# Minibinder variants against a Chitinimonas phosphatase

The target is serine/threonine protein phosphatase 1 from Chitinimonas.

Target sequence: MSESSSVRPRIAFLPRNEKGRDFVVGDLHGCRRDLEVLLVAAGFDPRRGDRLFATGDLVDRGPDAMGCLNLLRQPWFYSVLGNHEQMLLDAMGGDDAAIALSVANGGEWALGRILKRDPALQAAAQVLARLPHVLVVGPGTPERFNLVHAALLQAPAGKQLYRDADLDARLANADDKVVERLIWNRTLADEAAEAALRHPVPSWTEGLSITYCGHNPVPYPIIFNSHCHIDTGAGYEGNVDVNRQDSGAPMRLTLAEHHGGDPIFYTR

Starting binder: MEVSKKDYIDEETGFKIIPVEQLDDDEESVFSDLSDDDDFSFDDFPESRDEDYRSSAEAFFEKYGDKLDLPAYLR

In silico complex, binder last:
Amino acid sequence: MSESSSVRPRIAFLPRNEKGRDFVVGDLHGCRRDLEVLLVAAGFDPRRGDRLFATGDLVDRGPDAMGCLNLLRQPWFYSVLGNHEQMLLDAMGGDDAAIALSVANGGEWALGRILKRDPALQAAAQVLARLPHVLVVGPGTPERFNLVHAALLQAPAGKQLYRDADLDARLANADDKVVERLIWNRTLADEAAEAALRHPVPSWTEGLSITYCGHNPVPYPIIFNSHCHIDTGAGYEGNVDVNRQDSGAPMRLTLAEHHGGDPIFYTR
Amino acid sequence: MEVSKKDYIDEETGFKIIPVEQLDDDEESVFSDLSDDDDFSFDDFPESRDEDYRSSAEAFFEKYGDKLDLPAYLR
């Protein structure tokens, strides 16, 4: 791990939407066409003030990474940093181990562009390097939601979660592994998927507003300890595994329409 | 683009779920139709079809990369 692993987490804040609706999409992995289909179905209209938030992982695996990166230029589109964006940035730095990690995770689409110093990719990288690890929307309001790529996990044992107050304080007391947990943690999602098999009823953590997250595919949307897991496997083929067993649920893209209560989910 | 939506309430979670299918073969991108009512979108960002959308994304980042005006939440 490089010295950059001790970098403080980036947390951005936005006011609640006073004009339109807010939507959150799970890991895109290049599935721009599937996103378009879901937005049409939801009647998404940025002229009406609608905003779209992504859990990160815009690139790799699926067919149109550059098209998904193009969303970053839209004033109605917001994203947190996913681990695939961090792997891309690391690979663009030229380290052989970073390139190998990216390719092992579906990043080969970028290799030619990296070698040729493609200006479009380099410009997109400037945006990616500034993406927040956590995005807070509507602080101080009942419509508040948070957005993180993986999990708001305070300790590696999965026992304690960061709360709204911790985010509002910009995770000031977080240890030097916090960024790794925010974008790489798998244990909270694994626990959520296992718990949902037995008891799918949403569960909430006191002091933590609904927090949309991705990173690990789940077979269907799950709310577990205020984390709304909406990565349902876009960019992959086949069915989602739970605890290394086929769940029978096909990989797909999920879009959530955010409300003060339970979201409405569009999936394809 | 034509889509199919048949919503239901999942009894175990209480979630409203809307499975979505595209019913036609329209491959044209809809993102030009999702532009905010800002004329800069049309002048600086050519109207795109699916394949033109990818090309216009690359052209935009190439043209404006060193002058990119970051959205406020990234500043």

All structures and binding outcomes here are computed predictions, and none comes from an experiment.

## The paired strand and the binder's helix

Round 1 makes P19E, and predicted binding is improved. In the binder's second strand, proline only grazes target T267, while glutamate lightly touches both T267 and R252. Removing proline may favor regular strand geometry, and a negative charge plausibly suits the nearby arginine. This variant becomes the template, the best design so far and the base for further edits.

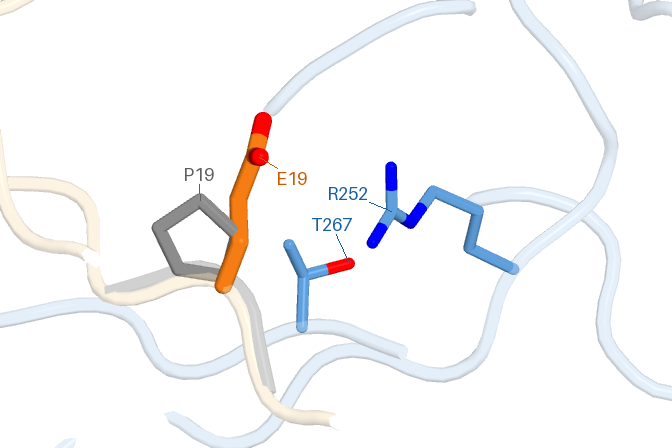
P19E beside target R252 and T267, with the old side chain gray, the new one orange and target residues blue. Only one of the repeated predictions is pictured each time, with dashes for its possible hydrogen bonds; some don't hold up in repeat predictions, and the text doesn't count them.

Round 2, F15I+F42L, is less likely to bind, by the model, and is dropped. On the strand, F15 lies against target P202, P221, I223, D262 and F265, of which isoleucine keeps only F265. On the binder's helix, F42 fills a patch formed by target L69, N70, R73, A120, A123, A124 and V127, whereas leucine meets only Q126. The pose also shifts. Both smaller side chains cover less surface, so either could be responsible.

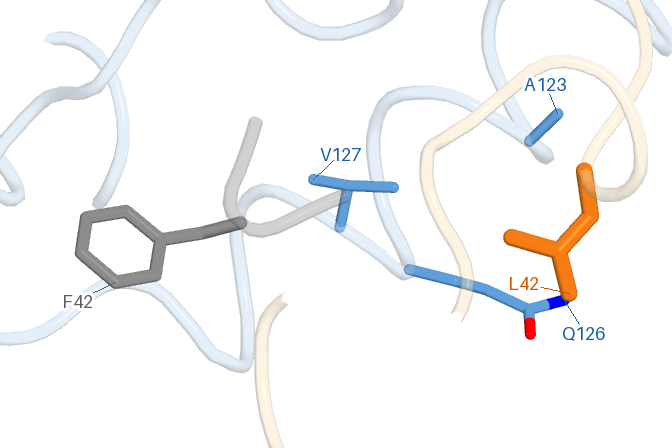
F42L with target A123, Q126 and V127, the old binder overlaid on the new pose.

In round 3, Y53W+R75M leaves predicted binding essentially unchanged. Helix residue Y53 only skims target R117, while tryptophan rests on target L89, M92 and A129 and hydrogen-bonds to the L89 backbone. At the binder's C-terminus, methionine brushes target R130, where arginine has no lasting partner. Binder L70 and L74 lose their packing on R130, however, so gains and losses may cancel. Neither edit is kept.

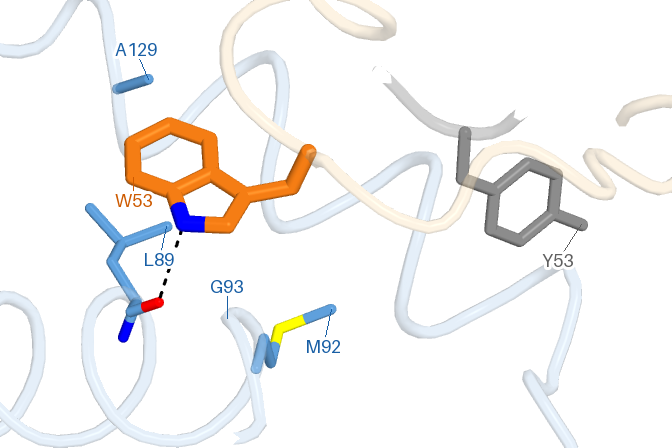
Y53W with target L89, M92, G93 and A129, the old binder overlaid on the new pose.

Round 4 tries K16R, which improves predicted binding and joins the template. Both residues lean on target I264 and pair with target F265 through the strand backbone. These matching contacts do not explain the gain.

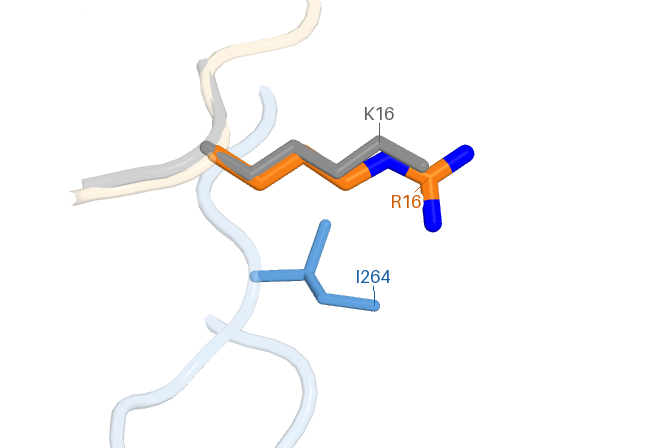
K16R next to target I264.

## The long loop and the target's helices

With D36F+P46L+D52E in round 5, the design is more likely to bind, by the model. Loop residue 36 trades a salt bridge to target R47 for packing on target L69, N70, L72, R73, A120, A123, A124 and V127, and its backbone hydrogen-bonds to N70. This is much the same patch that binder F42 occupies earlier, and its leucines, alanines and valine should suit an aromatic ring.

In the binder's helix, P46 is only at the edge of target P119, whereas leucine sits against target V127 and R130. D52 has no stable contact, but the longer glutamate reaches target L14 and Y78, hydrogen-bonding to the latter. The pose shifts, and no single edit can take the credit. All three carry forward.

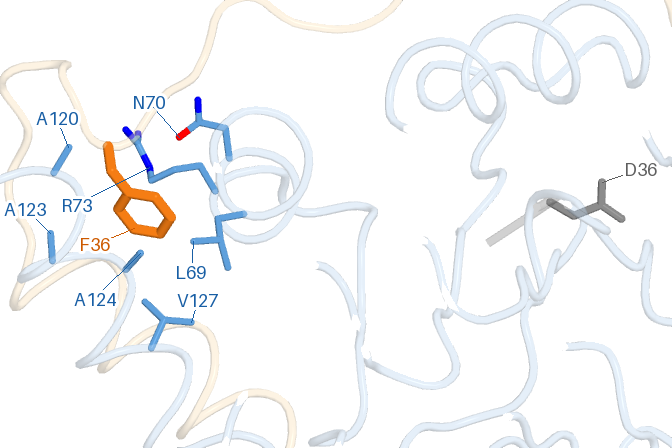
D36F with target L69, N70, R73, A120, A123, A124 and V127, the old binder overlaid on the new pose.

Round 6 applies S32D+F42T, and predicted binding is improved. Loop residue 32 goes from grazing target Q74 to hydrogen-bonding with it through the binder's backbone. F42, by now against target A123, Q126 and V127, gives way to a threonine that keeps only Q126, which binder L46 also picks up. With binder F36 in the patch, a ring at 42 may be redundant, though the two edits are not tested apart. Both enter the template.

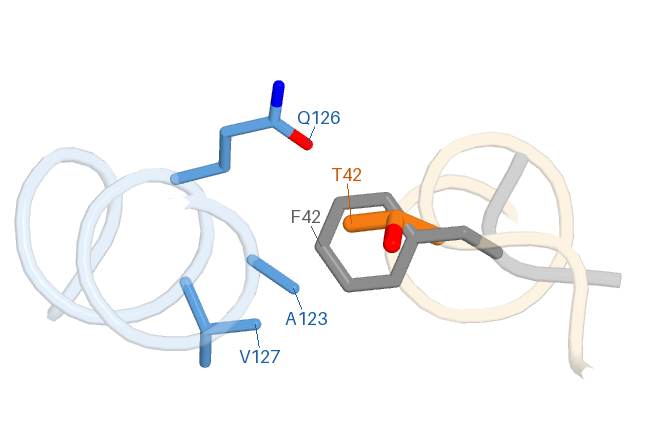
F42T near target A123, Q126 and V127.

Round 7, T42Q, makes little difference to predicted binding. Threonine simply rests on target Q126, while glutamine hydrogen-bonds to Q126, packs against target A123 and bonds to its backbone. Such surface bonds may only replace bonds to water. T42 stays.

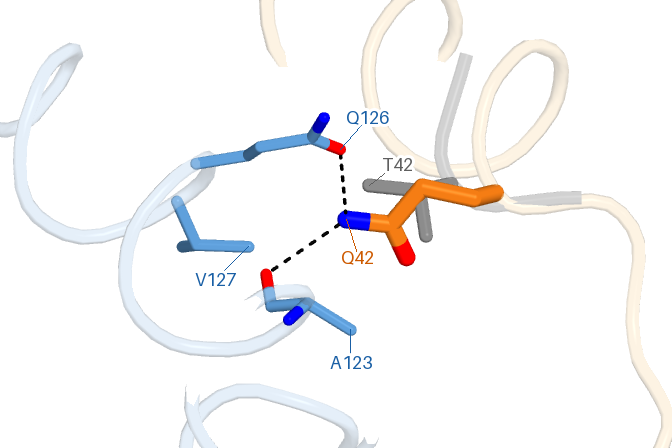
T42Q near target A123, Q126 and V127.

After L34S in round 8, predicted binding is about the same. The loop leucine lies along target R73 and Q74, and serine only skims these and N70. Binder D32 finds new contacts with target R32 and Q74, which may compensate, although binder F31 loses target W76. The template keeps L34.

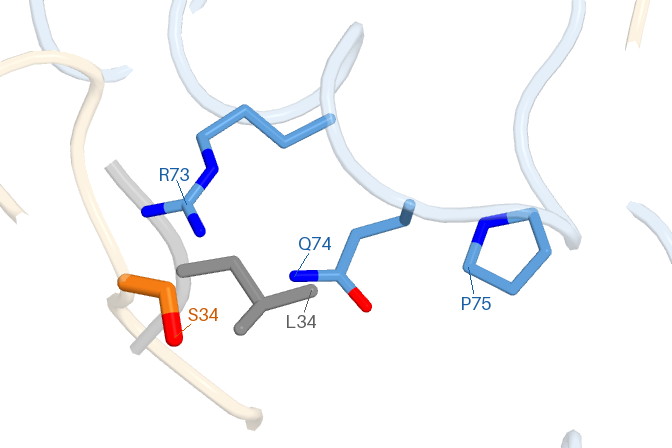
L34S beside target R73, Q74 and P75.

## The binder's strands and the adjoining loop

Round 9 combines F15I+I17L+Y53I, and predicted binding is sharply reduced. Isoleucine at 15 retains target P221 and F265 but gives up P202, I223 and D262. Leucine at 17 keeps target F265 and adds T267. On the helix, Y53 now covers target A12, L14 and Y78, while isoleucine reaches only A12. Losing the two rings is the likeliest cause. F15I also features in round 2, but it is never tested alone. All three edits are discarded.

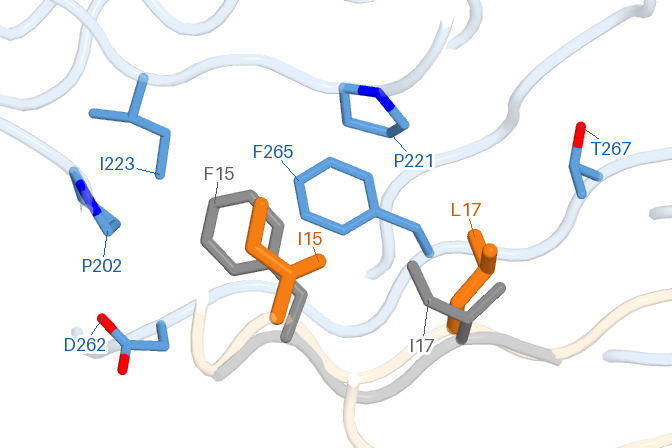
F15I+I17L with target P202, P221, I223, D262, F265 and T267.

In round 10, E27I holds predicted binding level. The loop glutamate barely reaches target R33, and isoleucine packs against it. A nonpolar contact with this charged residue appears to add little, and the edit is not adopted.

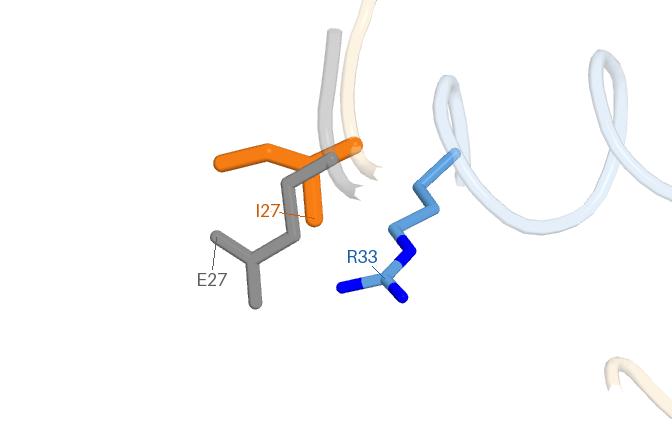
E27I next to target R33.

Round 11 tests Q22I, with predicted binding effectively unchanged. Glutamine, on the second strand, sits against target V37, whereas isoleucine only brushes V37 and R268. Binder D25 and D26 gain salt bridges to target R33, but the loop loses hydrogen bonds to target R33 and E36, perhaps an even trade. Q22 remains.

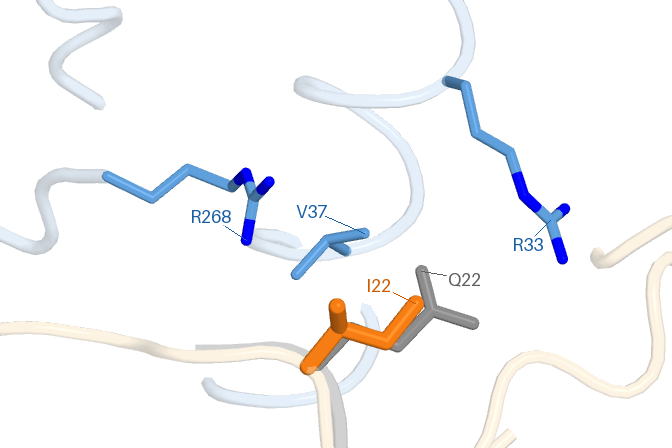
Q22I among target R33, V37 and R268.

Round 12 makes V3M, which is less likely to bind, by the model. Valine, in the first strand, nestles against target V40 and A41, while methionine holds no steady contact. Binder M1 also loses target V37 and V40, and binder V20 loses target Y266. A compact, branched side chain probably fits this helix surface better than a long, flexible one. V3 stays.

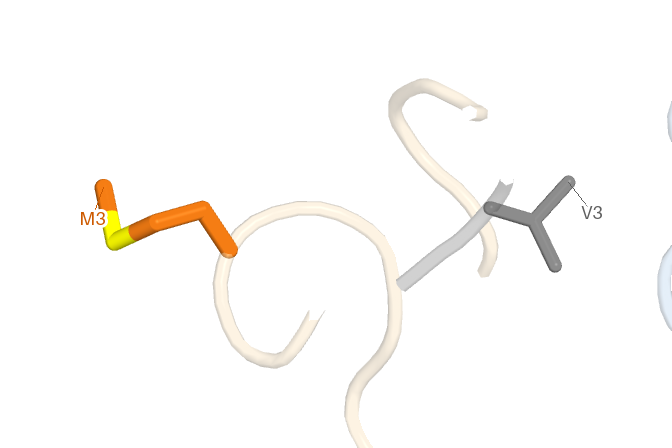
V3M, with the old binder overlaid on the new pose and no target residue drawn.

With D33V in round 13, predicted binding hardly moves. The loop aspartate has no regular partner, and valine only grazes target Q74, so this side chain seems peripheral. A backbone hydrogen bond to Q74 passes from binder D32 to L34. The template stands.

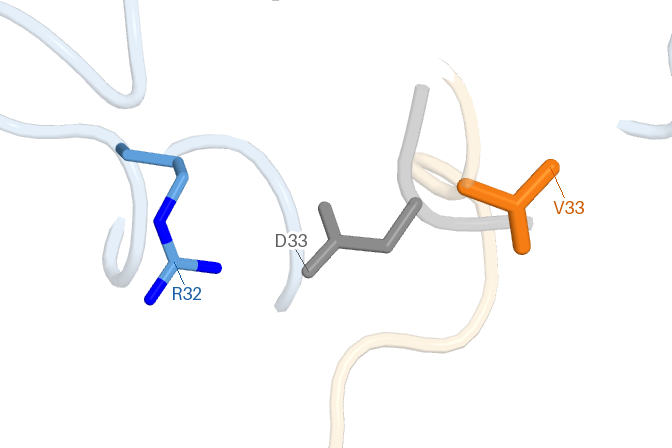
D33V near target R32.

Round 14, I17L+E27D, is about as likely to bind as the template, by the model. Either side chain at 17 packs against target F265, and either acid at 27 only skims target R33. These conservative edits appear tolerated, which suggests that I17L is not the main problem in round 9. Neither is carried forward.

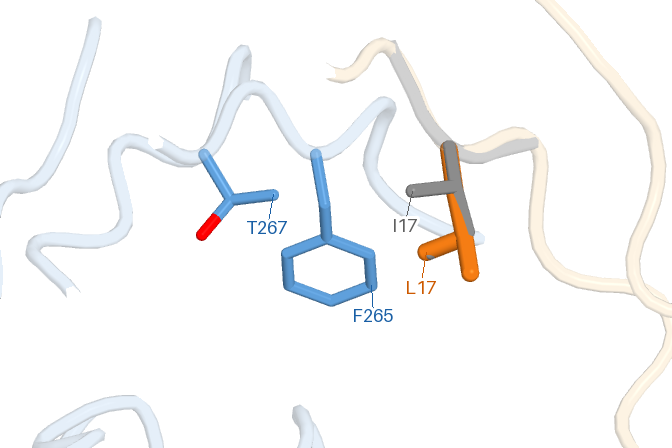
I17L beside target F265 and T267.

## The helix face and the patch around target P221

Round 15 introduces T42F+L46Y, and predicted binding is reduced. Phenylalanine at 42 extends from target Q126 to V127 and R130. L46 covers that same surface, but tyrosine keeps only R130, adding a hydrogen bond to it. Salt bridges from binder D38 to target R73 and from binder D50 to target R130 disappear. Two rings a helical turn apart may crowd this face, though neither edit is isolated. Both are dropped.

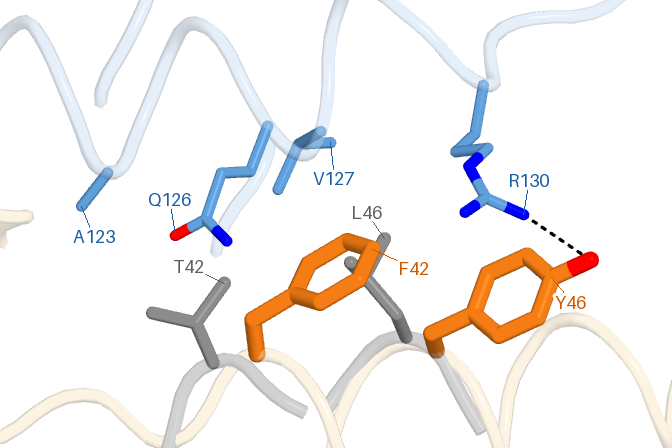
T42F+L46Y with target A123, Q126, V127 and R130.

In round 16, F15W+I18V+S56F leaves predicted binding roughly unchanged. Tryptophan keeps the partners of F15 and adds a hydrogen bond to the target P221 backbone. Valine at 18 preserves the strand pairing and packing on target Y266 but loses I264. On the helix, phenylalanine at 56 spreads from target L14 to F13, P15 and P139, while binder F60 loses target F13 and D168. The new ring may partly displace its neighbor. The template is retained.

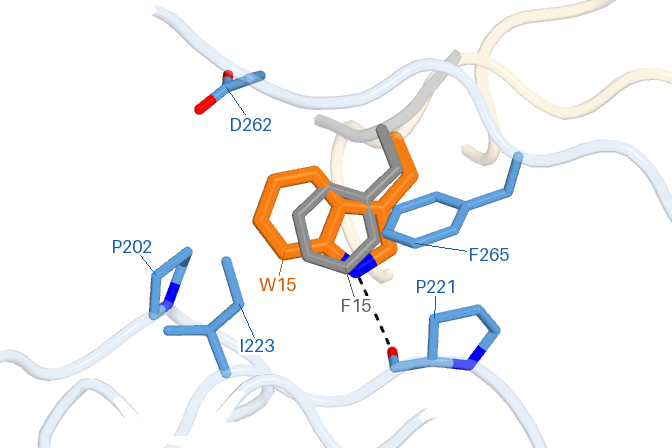
F15W with target P202, P221, I223, D262 and F265.

## The whole interface

The best design is the round 6 variant, carrying K16R+P19E+S32D+D36F+F42T+P46L+D52E. Its predicted binding is greatly improved over the start, and its interface is modelled with confidence.

Final binder: MEVSKKDYIDEETGFRIIEVEQLDDDEESVFDDLSFDDDFSTDDFLESRDEEYRSSAEAFFEKYGDKLDLPAYLR

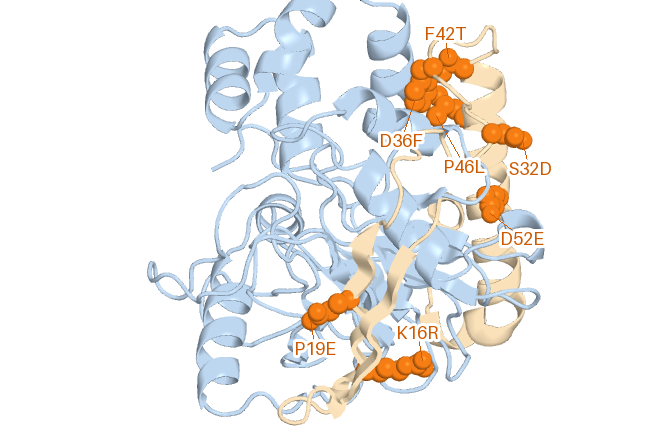
The final complex, with the target pale blue, the binder pale orange and side chains that differ from the start as orange spheres.

The predictions favor a binder strand whose backbone at 16, 18 and 20 pairs with target F265 and T267, with aliphatic side chains at 17, 18 and 20. Arginine is preferred to lysine at 16, and glutamate to proline at 19, where the final model shows a salt bridge to target R252. Position 15 appears to want an aromatic ring, and position 3 a compact valine against target V40 and A41.

In the favored loop, F31 lies against target L39, F44 and W76, and F36 fills the patch between target L69 and V127. The binder's helix offers a small or polar residue at 42, leucine at 46, and E52 and Y53 against target L14 and Y78. Acids at binder 38 and 50 meet target R73 and R130.

The predictions disfavor methionine at 3 and, on the evidence of combined edits, isoleucine in place of the rings at 15 and 53, or paired rings at 42 and 46. Binder positions 22, 27, 33 and 34 tolerate the edits tried. Added contacts often bring no predicted gain, especially when existing ones are lost in exchange.